# Reading the interface of a DUF3846 minibinder

One tyrosine stands out on our target, a DUF3846 domain-containing protein from Eubacteriales. It sits on a helix, against the sheet of a 94-residue minibinder, while the binder's edge strand pairs with a target strand nearby.

Target sequence: MTRCILIEPHKDAQIIFLEDTTYKTILSIIKGMIGRTPVAGMPNFYILADDEFLYKEGLEFNRRLDNYLFYGTLLVVNEDPDDPEAEGYISLTDEQVEWTMQNLGKAPDPSETPTEQEKMDYLKGAVSFYSF

Starting binder: GLEAEYKNGKITVTGLDTSLEKQIADIDIELPDGSKARLILKVRRFTFKGKTEFHAKLEIFSKKFFLEVNVVDKDGDKAVEEAARLAEESLRAH

Here is the predicted structure of the unmutated complex.
Amino acid sequence: MTRCILIEPHKDAQIIFLEDTTYKTILSIIKGMIGRTPVAGMPNFYILADDEFLYKEGLEFNRRLDNYLFYGTLLVVNEDPDDPEAEGYISLTDEQVEWTMQNLGKAPDPSETPTEQEKMDYLKGAVSFYSF
Amino acid sequence: GLEAEYKNGKITVTGLDTSLEKQIADIDIELPDGSKARLILKVRRFTFKGKTEFHAKLEIFSKKFFLEVNVVDKDGDKAVEEAARLAEESLRAH
């Protein structure tokens, strides 16, 4: 059982336990091309989401973090530092869970939904660099 | 097809086909300090307010860092060139 955090649009973040974190299992949750977003200062810690969410109709706004916009279902995971090319993830640490609940825990007010222009502006000229 | 190369601090991209909806280049590169990284360039053609646009997303990452660049332009070659330029600039700064 692997401790992860599931974040669905309009719902508060939820601790879940997956029997496995194989690509097939993650794909069944994300239901799209899986992209990974890191968090500054948090090595091996990723927010998984549909990587094509900005082009797809029907994916609902979920969370905003710094300059990132997240649409659709999110899955927060911990990558094995000893084998980052491994077939799966390991359990979130307590620190990673606490950070996630503090920063992504509460569903945003519907009024915080980005406009279509804000989505386009997100795609223009964004440069992000994270050190671990 | 879409191909990328990193050499002497320069990212060279060739083979962009603006008739394709999605294109990806995914390569291993060697940084100046001898360490290894992965470079992934995704180019997506899409429509915004009735106009065709190109989104170039360029990622370079290793165990030590993660770099992501996003550029949108109506000209796919310009989107890719600008993404490469910004990525090169960021690598030099860090």

All structures and binding effects here are model predictions, not experimental findings. Each trial mutates the parent sequence, the best design so far, and is compared with it. Residues belong to the binder unless marked as the target's.

## Trial 1: Glu68Asn

Q: Is asparagine in place of Glu68 predicted to be favourable or unfavourable for binding?

A: Neither; it looks neutral, and the parent stays. Both residues hydrogen-bond to target Ser128 through the edge strand's backbone, which probably explains the tolerance.

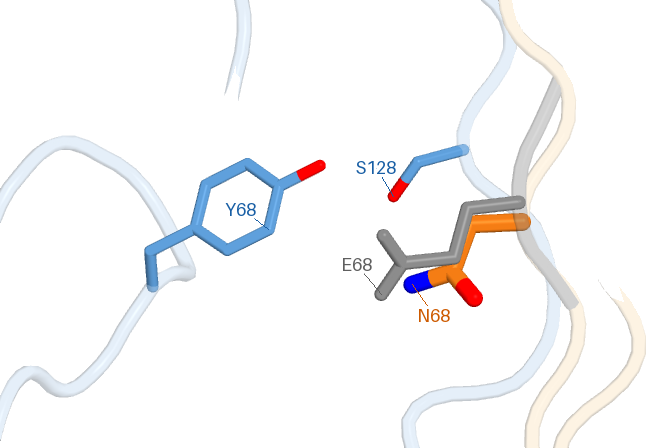
Glu68Asn beside target Tyr68 and Ser128, with the old side chain gray, the new one orange and target residues blue. Here and below, any dashes link polar atoms that lie close in one sampled model; a bond that most other predictions lack is treated as absent in the text.

## Trial 2: Ser90Leu

Q: Does leucine in place of Ser90 give a better, worse or equivalent predicted binder?

A: Worse. On the binder's helix, serine only grazes target Val127 and Phe129. Leucine packs against that valine, but Val69 and Leu86 lose hold of it, suggesting crowding.

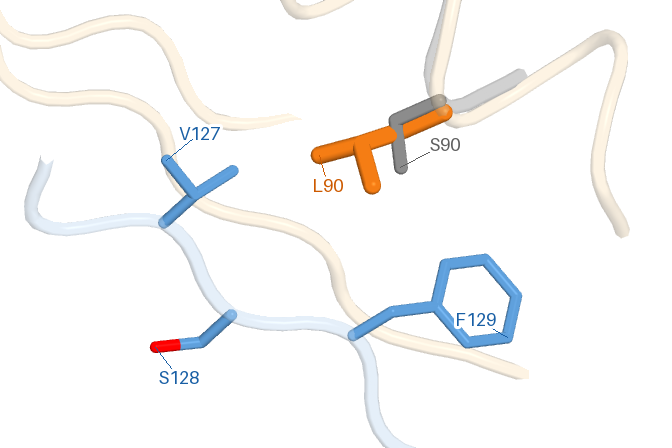
Ser90Leu beside target Val127, Ser128 and Phe129.

## Trial 3: Phe46Leu, Leu86Gly

Q: Are leucine in place of Phe46 and glycine in place of Leu86 expected to help or harm binding?

A: They harm it. Strand position 46 keeps target Tyr55 but loses target Met120, and helix position 86 releases target Val127. Either loss of hydrophobic packing could be responsible.

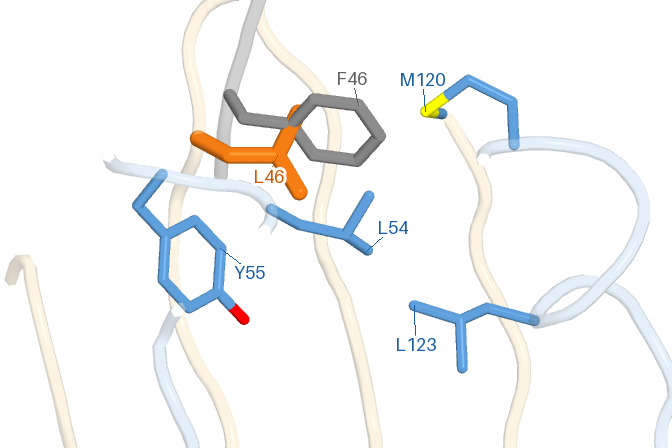
Phe46Leu beside target Leu54, Tyr55, Met120 and Leu123.

## Trial 4: Lys57Asn, Ser90Thr

Q: With asparagine in place of Lys57 and threonine in place of Ser90, is predicted binding tighter or looser?

A: Neither, so the parent stays. Strand position 57 loses its salt bridge to target Asp51, while threonine settles against target Val127 and Phe129. The effects may be small or may cancel.

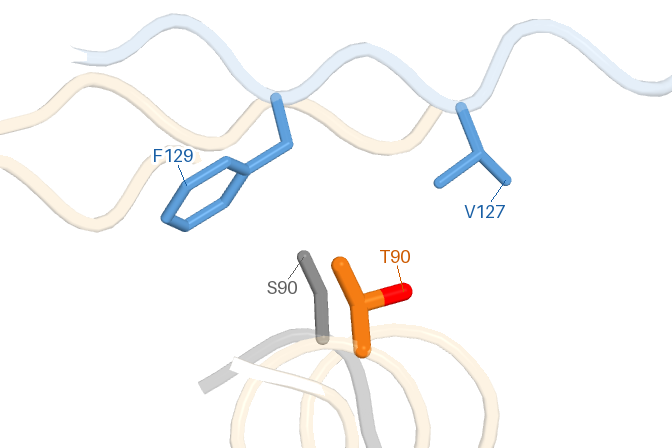
Ser90Thr beside target Val127 and Phe129.

## Trial 5: Asn8Asp, Arg44Phe

Q: Are aspartate in place of Asn8 and phenylalanine in place of Arg44 favourable or unfavourable for predicted binding?

A: Favourable, and both enter the parent sequence. On its strand, Arg44 bridges to target Glu52 and leans on target Tyr55. Phenylalanine trades the salt bridge for broader packing across target Met33, Asp51, Glu52 and Tyr55. Loop position 8 makes no lasting contact either way, so the ring is the likelier cause, though it is not tested alone.

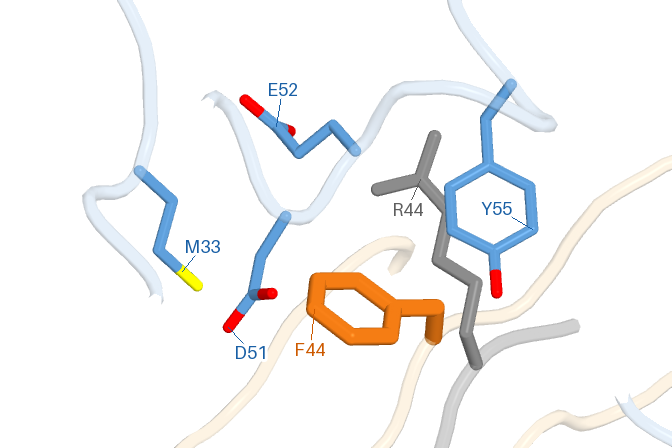
Arg44Phe beside target Met33, Asp51, Glu52 and Tyr55.

## Trial 6: Lys22Arg, Phe65Arg

Q: Do arginine in place of Lys22 and arginine in place of Phe65 make a better, worse or equivalent predicted binder?

A: Far worse. Strand position 22 keeps its salt bridge to target Glu52 but leaves target Met33. On the edge strand, Arg65 still touches target Phe129, though a charged group may suit that ring poorly. Next door, Phe66 loses target Arg36 and Tyr46.

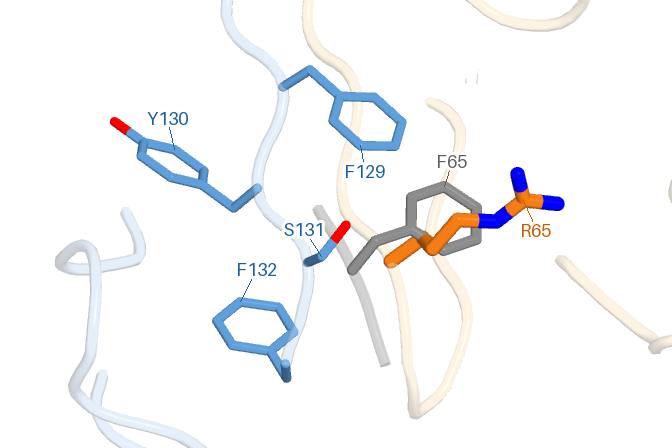
Phe65Arg beside target Phe129, Tyr130, Ser131 and Phe132.

## Trial 7: Glu59Gln, Phe65Val

Q: Do glutamine in place of Glu59 and valine in place of Phe65 help or harm modelled binding?

A: They harm it. Glutamine removes a strand's negative charge near target Asp51, and valine still meets target Phe129. Yet Phe66 again loses target Arg36 and Tyr46, hinting that the ring at 65 positions its neighbour.

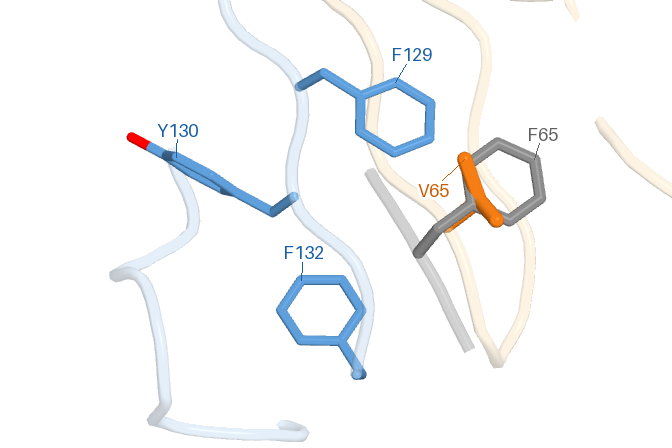
Phe65Val beside target Phe129, Tyr130 and Phe132.

## Trial 8: Val71Thr

Q: With threonine in place of Val71, is the binder predicted to be tighter or looser?

A: Tighter, and threonine joins the parent sequence. This edge-strand residue goes from brushing target Leu123 to brushing target Gly125, and some contacts elsewhere disappear, so the contacts don't explain the gain.

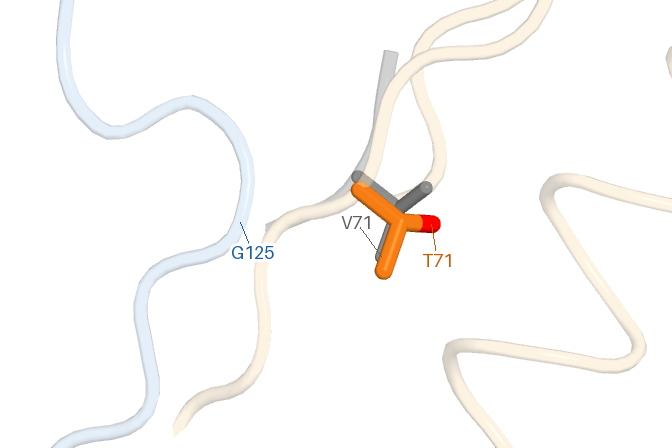
Val71Thr beside target Gly125.

## Trial 9: Glu59Thr

Q: Is threonine in place of Glu59 favourable or unfavourable for computed binding?

A: Unfavourable. Threonine makes no lasting contact, and removing glutamate's apparent repulsion with target Asp51 ought to help. Lys42 loses target Met33 but gains a salt bridge to target Glu52, leaving the cause unclear.

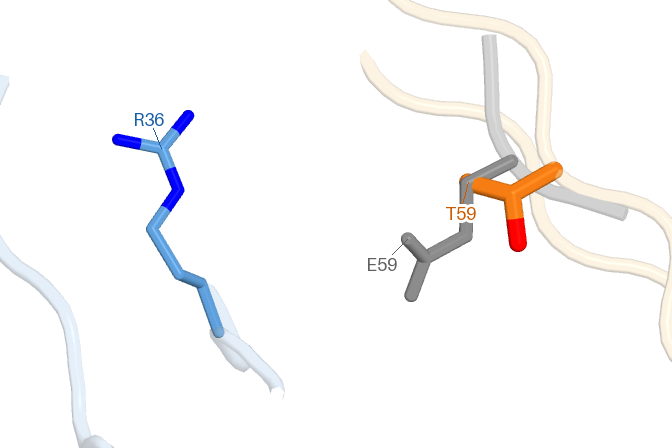
Glu59Thr beside target Arg36.

## Trial 10: Lys42Phe, Lys64Met

Q: Do phenylalanine in place of Lys42 and methionine in place of Lys64 give a better, worse or equivalent predicted binder?

A: Far worse. From its strand, Lys42 packs against target Met33, hydrogen-bonds to target Ile34's backbone and bridges to target Asp51. Phenylalanine keeps only the packing. Loop position 64 retains its backbone bond to target Phe132, so suspicion falls on 42.

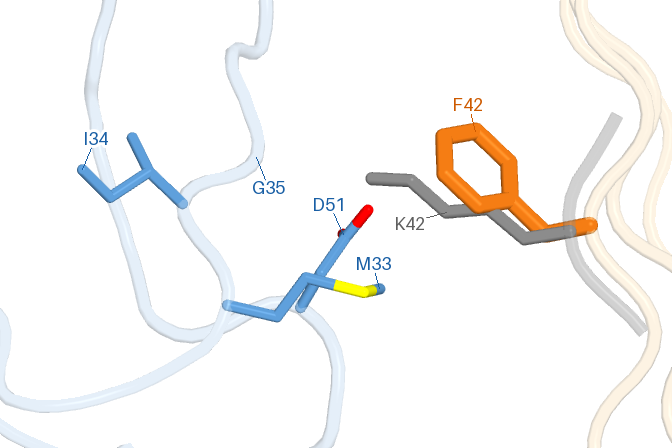
Lys42Phe beside target Met33, Ile34, Gly35 and Asp51.

## Trial 11: Phe44Leu, Leu86His

Q: Are leucine in place of Phe44 and histidine in place of Leu86 predicted to help or harm binding?

A: They harm it greatly. Leucine keeps target Glu52 and Tyr55 but misses target Met33. Histidine still touches target Val127, now with a polar ring. Both could contribute.

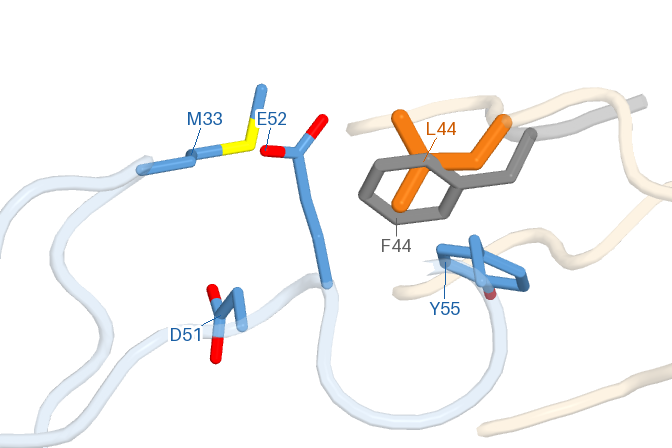
Phe44Leu beside target Met33, Asp51, Glu52 and Tyr55.

## Trial 12: Lys42Gln

Q: Does glutamine in place of Lys42 make predicted binding tighter or looser?

A: Much looser, with no second mutation to share the blame. The salt bridge and hydrogen bond vanish, leaving glutamine just skimming target Met33 and Asp51. Polarity alone seems insufficient without lysine's reach and charge.

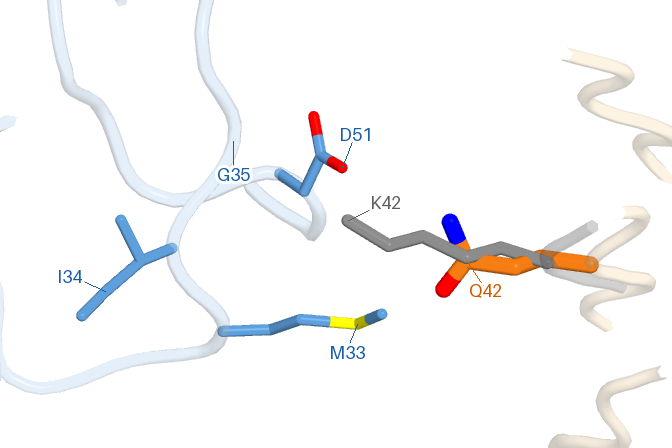
Lys42Gln beside target Met33, Ile34, Gly35 and Asp51.

## Trial 13: Phe48Met, Ser90Tyr

Q: Are methionine in place of Phe48 and tyrosine in place of Ser90 favourable or unfavourable for modelled binding?

A: Unfavourable. Strand position 48 keeps target Met120 but loses target Glu116. Tyrosine presses on target Val127 and may be too bulky, like leucine earlier, but the effects can't be separated.

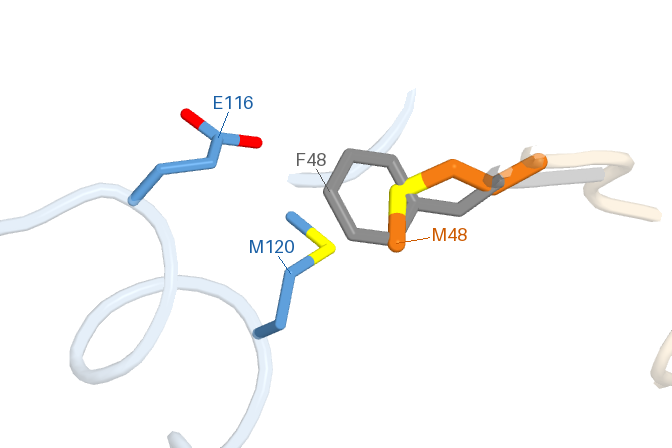
Phe48Met beside target Glu116 and Met120.

## Trial 14: His55Phe, Val72Met

Q: With phenylalanine in place of His55 and methionine in place of Val72, is the predicted binder better, worse or equivalent?

A: Equivalent, so the parent stays. Strand position 55 exchanges its hydrogen bond and packing with target Tyr55 for target Leu54 and Leu123. Edge-strand position 72 moves from target Lys124 to target Met120 and Leu123. New hydrophobic contacts may offset the losses.

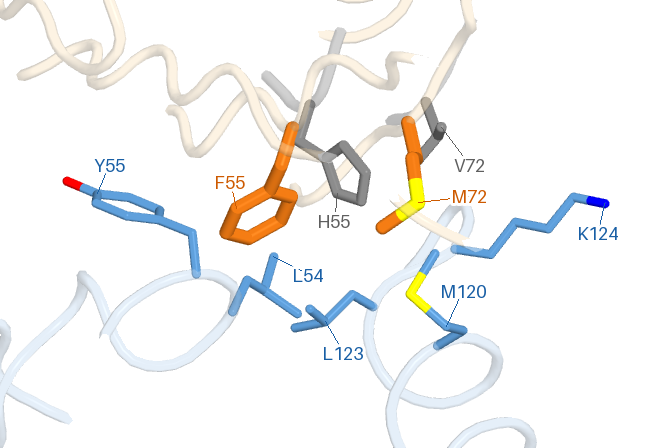
His55Phe and Val72Met beside target Leu54, Tyr55, Met120, Leu123 and Lys124.

## Trial 15: Phe66Leu

Q: Is leucine in place of Phe66 expected to help or harm binding?

A: It harms it severely. This edge-strand ring nestles among target Arg36, Pro38, Tyr46, Tyr130 and Phe132. Leucine keeps the backbone bond to target Tyr130 but packs only against the proline and phenylalanine, apparently underfilling an aromatic pocket.

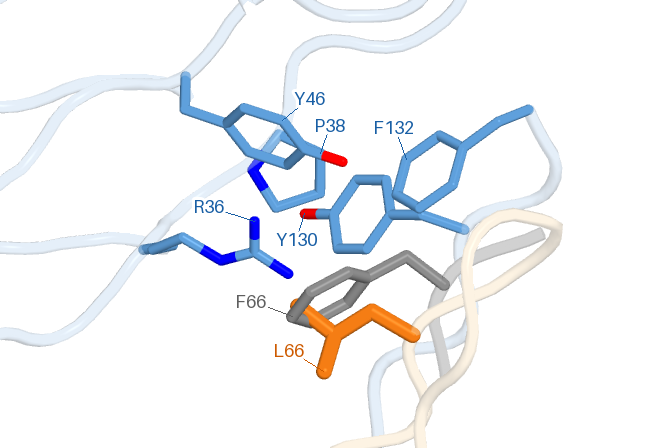
Phe66Leu beside target Arg36, Pro38, Tyr46, Tyr130 and Phe132.

## Trial 16: Pro32Glu, Ser90Ala

Q: With glutamate in place of Pro32 and alanine in place of Ser90, is computed binding tighter or looser?

A: Neither, and the parent stays. Loop position 32 has no lasting contact before or after. Alanine, like serine, only grazes target Val127, consistent with small residues fitting here.

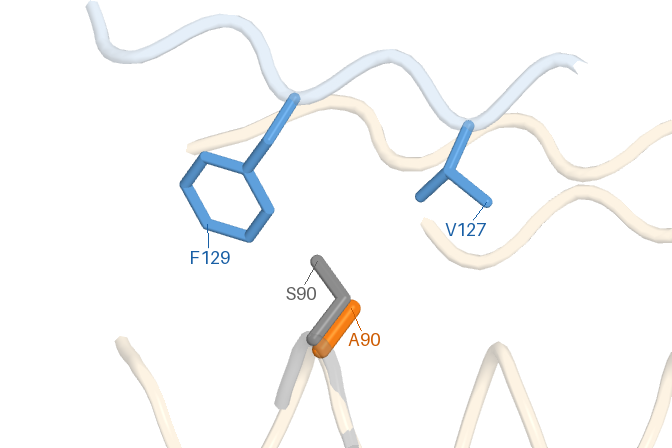
Ser90Ala beside target Val127 and Phe129.

## Trial 17: Phe44Met

Q: Is methionine in place of Phe44 predicted to be favourable or unfavourable for binding?

A: Unfavourable. Methionine retains target Tyr55 but loses target Met33 and Glu52. A broad, flat ring seems to span this patch better than an aliphatic chain.

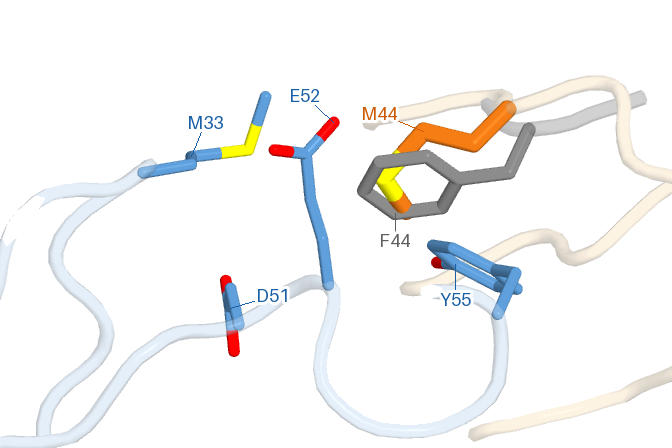
Phe44Met beside target Met33, Asp51, Glu52 and Tyr55.

## Trial 18: Glu53Pro

Q: Does proline in place of Glu53 give a better, worse or equivalent predicted binder?

A: Worse. The salt bridge to target Lys124 disappears. Proline also lacks a backbone NH and may unsettle its strand, so charge need not be the whole explanation.

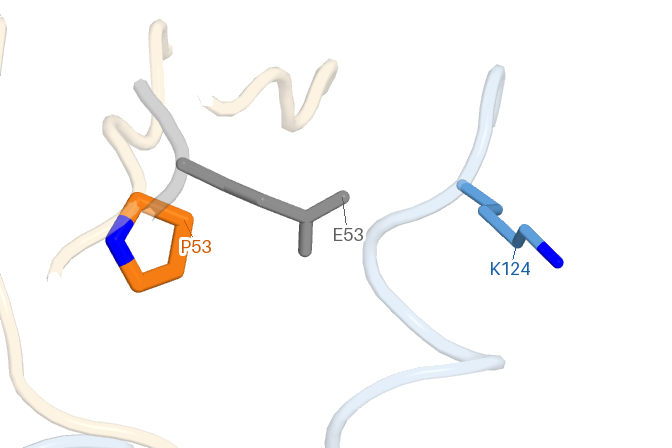
Glu53Pro beside target Lys124.

## Trial 19: Phe46Trp

Q: Does tryptophan in place of Phe46 help or harm predicted binding?

A: It harms it. Both rings pack against target Tyr55 and Met120, so these contacts offer no explanation; the larger ring may fit awkwardly.

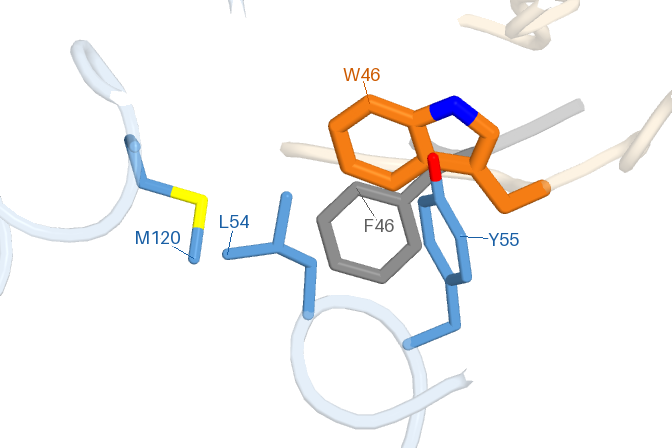
Phe46Trp beside target Leu54, Tyr55 and Met120.

## What this target wants

The best design carries Asp8, Phe44 and Thr71. It is predicted to bind far better than the start, with a confidently modelled interface.

Final binder: GLEAEYKDGKITVTGLDTSLEKQIADIDIELPDGSKARLILKVFRFTFKGKTEFHAKLEIFSKKFFLEVNTVDKDGDKAVEEAARLAEESLRAH

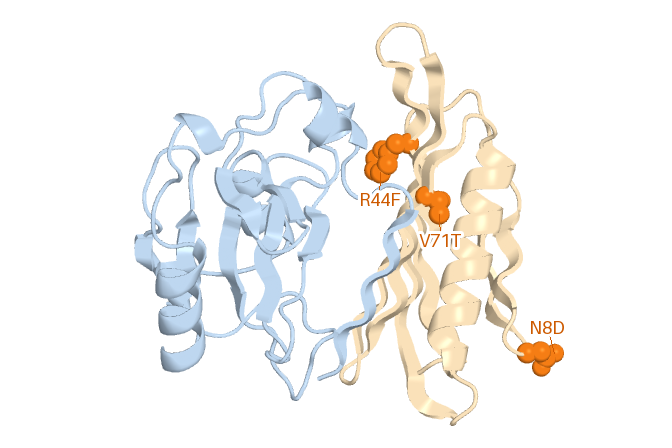
The final complex, with the target pale blue, the binder pale orange and side chains that differ from the start as orange spheres.

The predictions favour an edge strand paired with target Gly125 to Phe132, with Phe66 filling the pocket beside target Tyr46. They favour Phe44 across target Met33 and Tyr55, Phe46 against target Tyr55 and Met120, and Lys42 reaching target Asp51 and Ile34's backbone. Phe48 and Phe65 look worth keeping, though neither is mutated alone.

They also favour Glu53 opposite target Lys124 and, for unclear reasons, Glu59 and Thr71. Position 68 accepts asparagine, and position 90 seems to need something small. Avoid shrinking the rings at 44 and 66, enlarging 46 or 90, removing the charge at 42, or putting proline at 53.